# Side-chain choices in a minibinder against TsaE

The binder covers a surface of bacterial TsaE, a tRNA threonylcarbamoyladenosine biosynthesis protein, that is built largely from loops and strands. Nonpolar side chains lie there among acidic residues, a lysine and exposed stretches of backbone.

Target sequence: MLHTQFLANESETLALGTSWASSLHAPLVVYLQGDLGAGKTTFTRGLLRGMGHDGAVKSPTYAIVESYPLAQQTVHHFDLYRFATPDEWEDAGLDDLIANSICLIEWAEQGGDYVPAPDLLIQLTHQENGRLCTIKAVSAQGKEALQQWTN

Starting binder sequence: SLLAMIRRQRDGVDFLAEFMEEEAAAFGEPSAAQARELEELRFILERMKRRLARLERKYRASQ

Co-folded model of the target and the binder:
Amino acid sequence: MLHTQFLANESETLALGTSWASSLHAPLVVYLQGDLGAGKTTFTRGLLRGMGHDGAVKSPTYAIVESYPLAQQTVHHFDLYRFATPDEWEDAGLDDLIANSICLIEWAEQGGDYVPAPDLLIQLTHQENGRLCTIKAVSAQGKEALQQWTN
Amino acid sequence: SLLAMIRRQRDGVDFLAEFMEEEAAAFGEPSAAQARELEELRFILERMKRRLARLERKYRASQ
Repeated sequence: MLHTQFLANESETLALGTSWASSLHAPLVVYLQGDLGAGKTTFTRGLLRGMGHDGAVKSPTYAIVESYPLAQQTVHHFDLYRFATPDEWEDAGLDDLIANSICLIEWAEQGGDYVPAPDLLIQLTHQENGRLCTIKAVSAQGKEALQQWTN
Repeated sequence: SLLAMIRRQRDGVDFLAEFMEEEAAAFGEPSAAQARELEELRFILERMKRRLARLERKYRASQ
């Protein structure tokens, strides 16, 4: 089950993220895929704003994870770009964060086989005049989220 | 719990494997973009299988 959408500008990426806020329920793992500047953090900012976050949102490239204990559920935003080896996931104890939370993981491939299975794959790719967003449901939980969002 | 993580990981492996089979059947002879998509999913699936094996070894070691 999948959804594809063209995004003409940053505001549309932000709005798409916000539109998911009521459809994502813990526990859930989301892989955010795309090259640098493709809009992964903009999508995340929109999502967190829709969940009630008022502050800044940046990719935690150096800190690895930024946590948002929001009213309905906790969101952990990961960026694995700087991993030297995949076992850094286990060494930092990151499995302890997965239960009862929504995990948004940028650069998940850098964590190899240590990173938990995804429920949703969200890919942002450059297009001539904007971005193409593809959202794939790859678990039963992901399918439920995508169905809820579509309705 | 470790058992709960194992069950969730196994369900994810089974789901993604079925999803990929359905996509491949629907594509027939895939375009270059479709073939790249299936290959990206295969890399994810293989990582998920290796994580499942690691979790299972950890469980056995704890018995």

The binder has 63 residues and meets TsaE with two helices. Each mutant is ranked against the parent sequence, meaning the best design up to that point, and every replacement is in the binder. All structures and binding effects are computed rather than measured, so they may be mistaken.

## 1. F15A

Does F15A weaken binding to TsaE? Yes, predicted binding is far weaker. In the parent sequence, F15 on helix 1 rests against the target's V138, S139 and A140. Alanine removes the ring, and the mutant has no reliable modelled placement, which suggests that this sequence depends on that nonpolar contact.

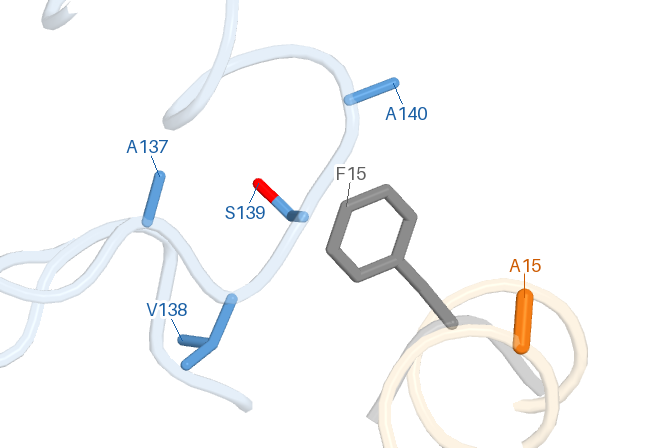
F15A laid onto the parent's pose, with the old side chain gray, the new one orange, and target residues A137 to A140 blue. Dashes in these pictures mark polar contacts in a single prediction; the description keeps to bonds found in a majority of the models.

## 2. F15G

Does F15G tend to improve or spoil binding? It is predicted to spoil it badly. Glycine offers the target's V138 to A140 no side chain, and no dependable binding arrangement emerges. Its flexibility may also destabilize helix 1.

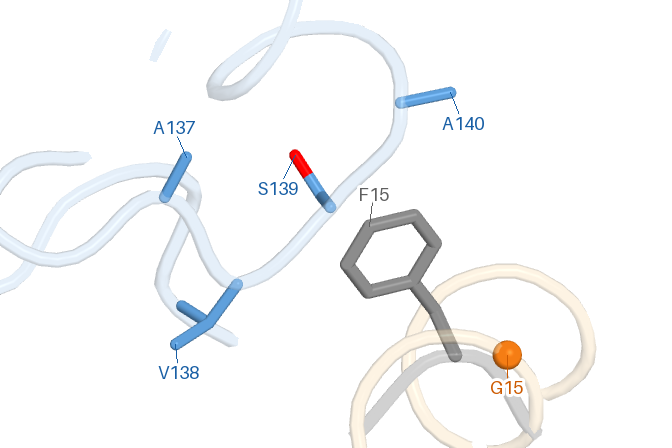
F15G laid onto the parent's pose, beside target residues A137 to A140.

## 3. Q9T

Suppose Q9T were present. Would the design become a poorer binder? Yes, a far poorer one in the prediction. Q9 on helix 1 hydrogen-bonds to the backbone of target A117. Threonine is polar too, but probably too short to span that gap, and the mutant cannot be placed with confidence.

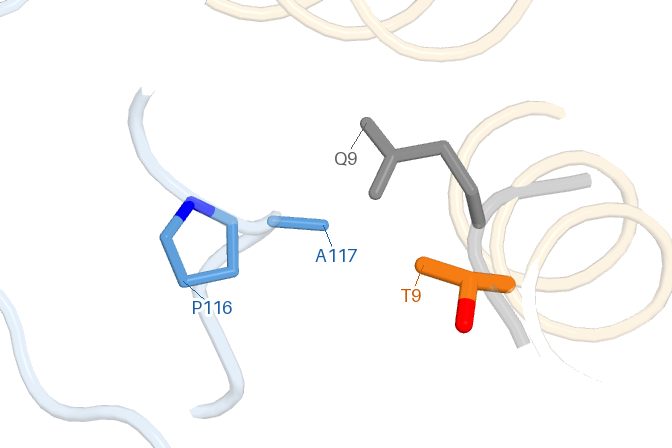
Q9T laid onto the parent's pose, near target P116 and A117.

## 4. F15A, M20I and E23R

Is the mutant with F15A, M20I and E23R a poorer binder than the parent sequence? No, it is predicted to be better, and all three helix 1 replacements are carried forward.

A15 only grazes target V138 and S139, and position 20 has no lasting target contact before or after. R23 settles against target L2, which E23 hardly reaches, while the binder's F19 gains contact with target V138. Since F15A alone is so damaging, its companions apparently compensate, perhaps through arginine's longer side chain. Neither is tested alone, so neither can take the credit.

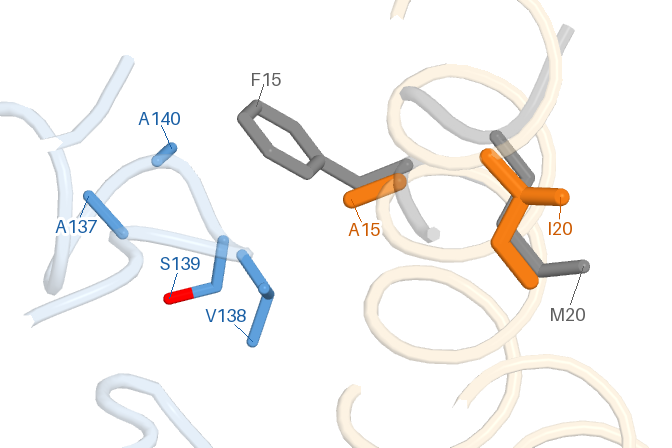
F15A and M20I, with target residues A137 to A140.

## 5. R50K

Does R50K make this design a weaker binder? No, it is modelled as stronger, and K50 is kept. R50 on helix 2 lies against target D113 and forms a salt bridge with it. Lysine retains the contact and the positive charge but loses the bridge, so the contacts do not explain the gain.

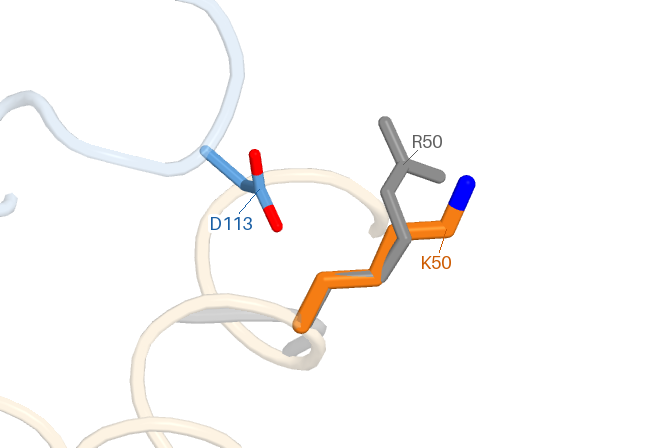
R50K beside target D113.

## 6. M48L

Is M48L likely to improve binding or spoil it? It is expected to improve it, and L48 joins the parent sequence. Both side chains reach from helix 2 to the target's loop residues A117 and P118. With the partners unchanged, a plausible explanation is that leucine suits this nonpolar spot while having less flexibility to lose than methionine.

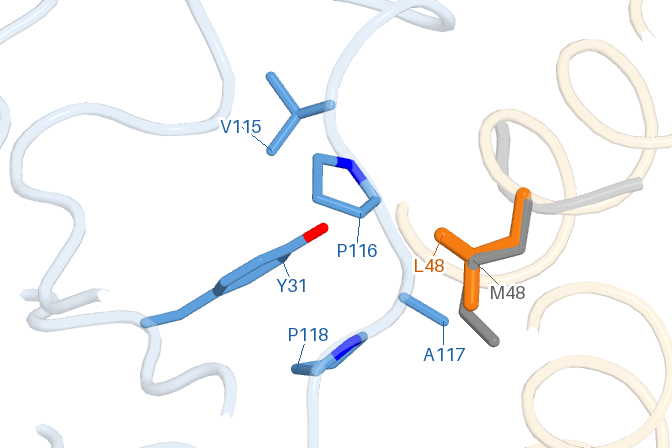
M48L with target Y31 and V115 to P118.

## 7. E37N

Suppose the binder carried E37N. Would it bind more poorly? Yes, far more poorly, by prediction. E37 on helix 2 lies along target K136 and forms a salt bridge with it. Asparagine is shorter and neutral, and the mutant has no trustworthy placement, so the charge pair probably helps anchor the helix.

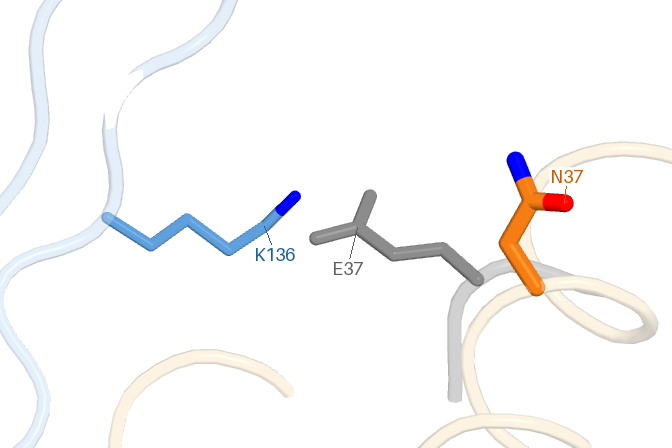
E37N laid onto the parent's pose, beside target K136.

## 8. L48T

Is the L48T mutant a poorer binder than the parent sequence? No, it is computed to be about equivalent, and L48 stays. Threonine keeps leucine's contact with target A117 but loses P118. The binder's I44 picks up P118 instead, which may offset the smaller side chain.

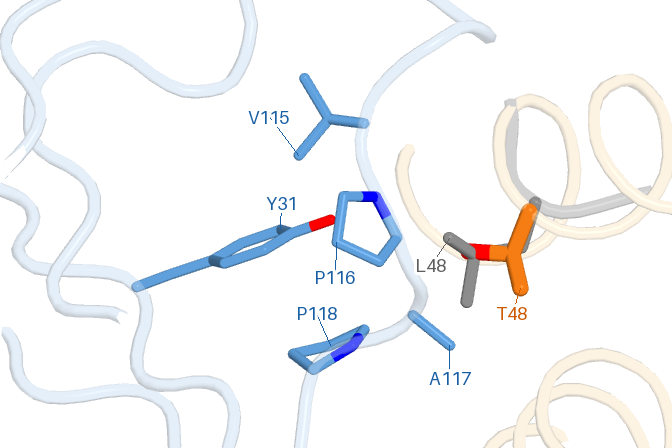
L48T with target Y31 and V115 to P118.

## 9. L48F

Does L48F weaken binding? Yes, greatly, in the prediction. Leucine fits against target A117 and P118, whereas the phenylalanine mutant yields no convincing complex. As methionine, leucine and threonine are all accommodated, the rigid ring is probably too bulky.

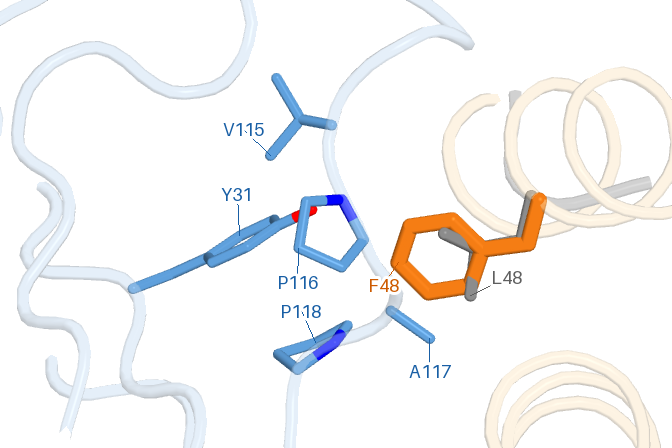
L48F with target Y31 and V115 to P118.

## 10. F19N

Would F19N tend to help binding or harm it? It is predicted to harm it severely. F19 on helix 1 covers target K136, A137 and V138. Asparagine trades that coverage for a hydrogen bond to the A137 backbone, and the binder's R23 also loses target L2. The polar bond seems a poor substitute for a broad nonpolar face.

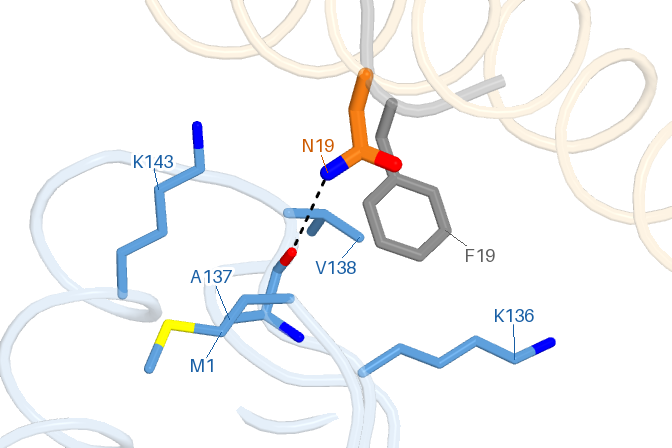
F19N with target M1, K136 to V138, and K143.

## 11. R23A, E37H and I44Y

Suppose R23A, E37H and I44Y came together. Would the design be a poorer binder? Yes, it is modelled as far poorer. In the parent sequence, R23 meets target L2, E37 pairs with target K136, and I44 on helix 2 touches target L121.

The mutant's placement is uncertain. Losing the negative charge at 37 would fit the E37N result, but trimming R23 or crowding position 44 could also contribute.

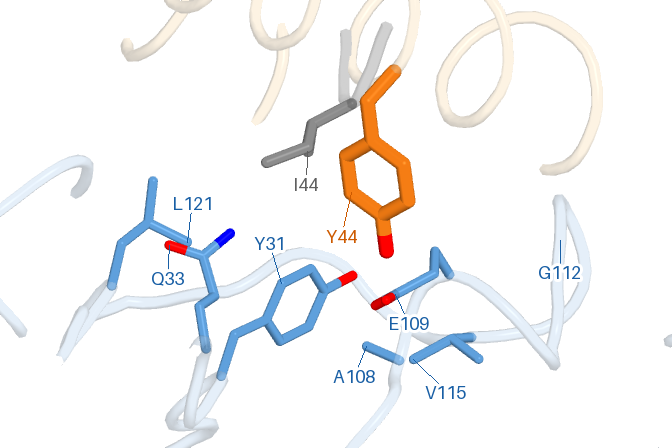
I44Y laid onto the parent's pose, with target residues including Y31, Q33, E109 and L121.

## 12. L16Y

Is the L16Y mutant a poorer binder than the parent sequence? Yes, it is predicted to be much poorer. L16 on helix 1 sits against target V138. Tyrosine keeps that contact, reaches target S139 and hydrogen-bonds to the V138 backbone. On helix 2, however, E37 no longer nestles against target K136, nor I44 against target L121. The larger ring may shift the whole binder, so that a local gain costs contact elsewhere.

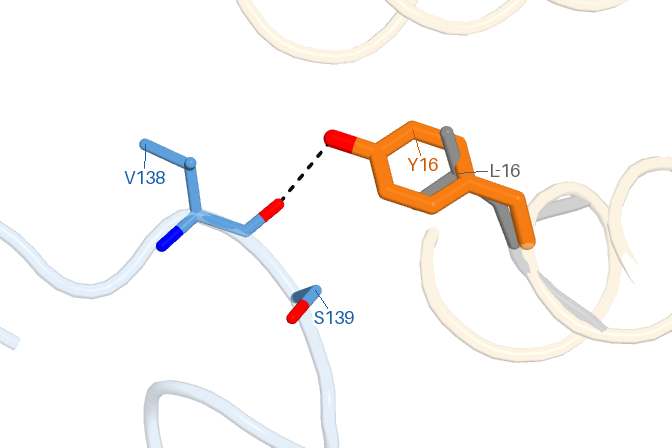
L16Y beside target V138 and S139, with the parent binder laid onto the mutant's pose.

## 13. A15I, L16A and R47A

Do A15I, L16A and R47A together weaken binding? Yes, computed binding is far weaker. In the parent sequence, A15 skims target V138 and S139, L16 leans on V138, and R47 on helix 2 lies across target E109, G112 and D113. The mutant has no clear docking position. Shortening L16 and R47 plausibly removes more than isoleucine adds, though the effects cannot be separated.

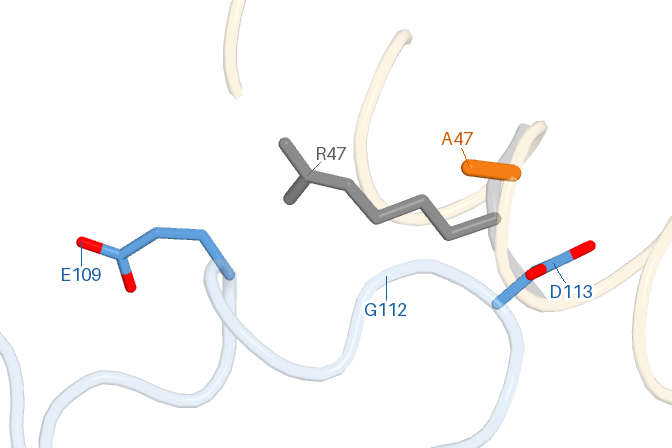
R47A laid onto the parent's pose, near target E109, G112 and D113.

## 14. A15S

Does A15S tend to improve or spoil binding? It seems to do neither in the prediction, so A15 stays. Alanine and serine both just brush target V138 and S139, which suggests that a small side chain here now contributes little.

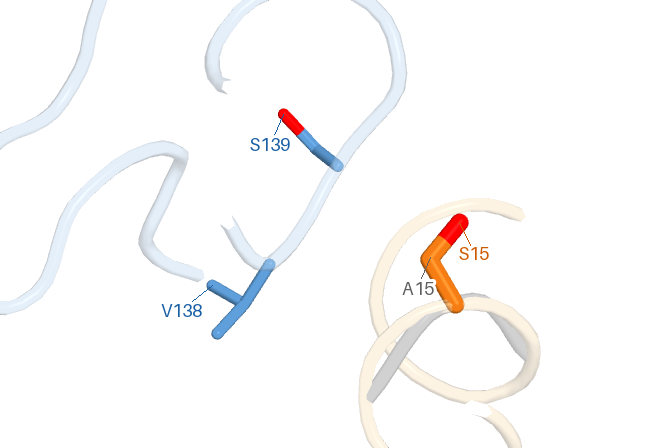
A15S beside target V138 and S139.

## 15. Q9A

Suppose Q9A were present. Would binding suffer? Yes, the predicted loss is large. Alanine's side chain cannot make glutamine's hydrogen bond to the backbone of target A117, and no reliable complex results. Together with Q9T, this points to a need for both reach and a polar tip.

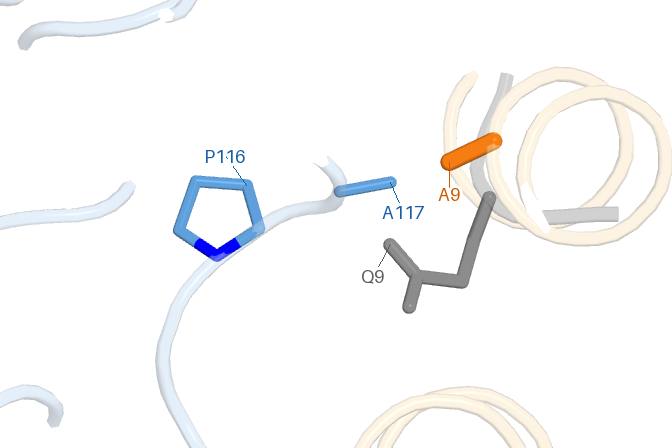
Q9A laid onto the parent's pose, near target P116 and A117.

## 16. L48E

Is the L48E mutant a poorer binder than the parent sequence? Yes, it is expected to be far poorer. Glutamate brings a charge to where leucine meets target A117 and P118, and the mutant has no well-defined position on TsaE. Burying a carboxylate against those nonpolar residues is probably costly.

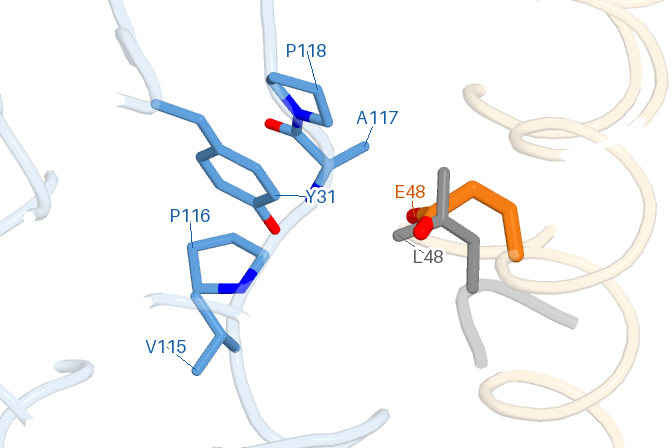
L48E with target Y31 and V115 to P118.

## 17. F19Y, R23I and R54Y

Do F19Y, R23I and R54Y make this design a weaker binder? Yes, a far weaker one as modelled. In the parent sequence, F19 covers target K136 to V138 and R23 meets target L2. R54 on helix 2 holds target D113 by a salt bridge and a backbone hydrogen bond, and rests on target Y114.

The mutant cannot be placed reliably. Tyrosine at 54 lacks the charge for that bridge, but either of the other replacements may share the blame.

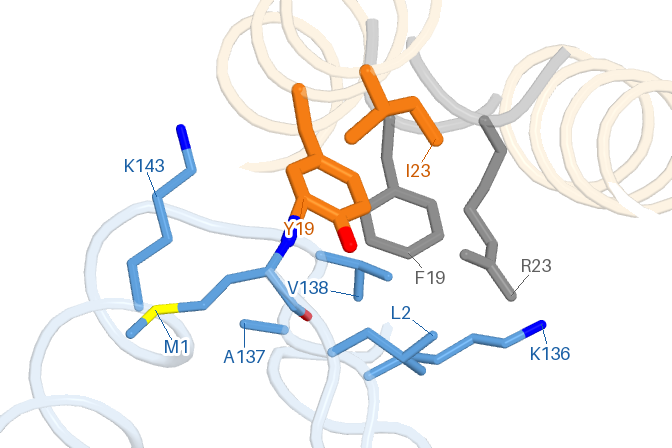
F19Y and R23I with target M1, L2, K136 to V138, and K143.

## The highest-ranked design

Mutant 6 ranks highest. It carries F15A, M20I, E23R, M48L and R50K, and is predicted to bind far better than the starting design, with a confidently modelled interface.

Final sequence: SLLAMIRRQRDGVDALAEFIEERAAAFGEPSAAQARELEELRFILERLKKRLARLERKYRASQ

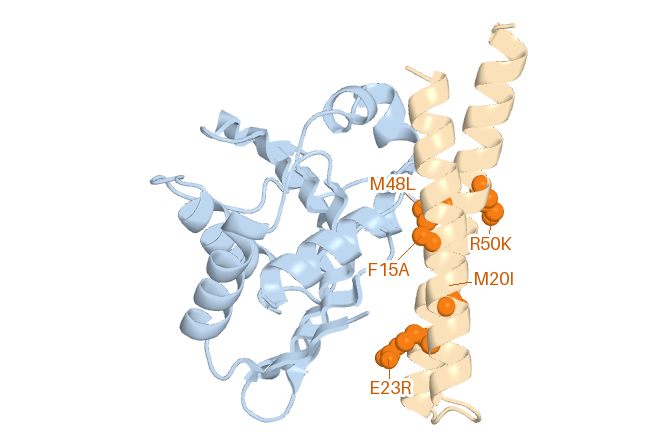
The whole final complex, with TsaE pale blue, the binder pale orange, and side chains that differ from the start as orange spheres.

## What TsaE wants from a binder

On helix 1, the predictions favor glutamine at 9 to reach the backbone of target A117, with leucine at 16 and phenylalanine at 19 to cover the area around target V138. Position 15 can be small, though this is seen only alongside I20 and R23.

On helix 2, they favor glutamate at 37 opposite target K136, lysine over arginine at 50, and a modestly sized, uncharged side chain at 48, where leucine and threonine do about equally well. I44 adds nonpolar contact with target L121.

Basic binder residues face the target's acidic ones: R8 pairs with D119, R51 with D95, R54 with D113 and K58 with E90, while R47 lies by E109. None is changed alone, so their value is inferred mainly from the modelled structure.

The predictions argue against shortening Q9, removing the charge at 37, placing tyrosine at 16 or asparagine at 19, and putting a bulky ring or a negative charge at 48. At 16 and 19, they favor keeping the existing nonpolar fit over adding a hydrogen bond to the target's backbone.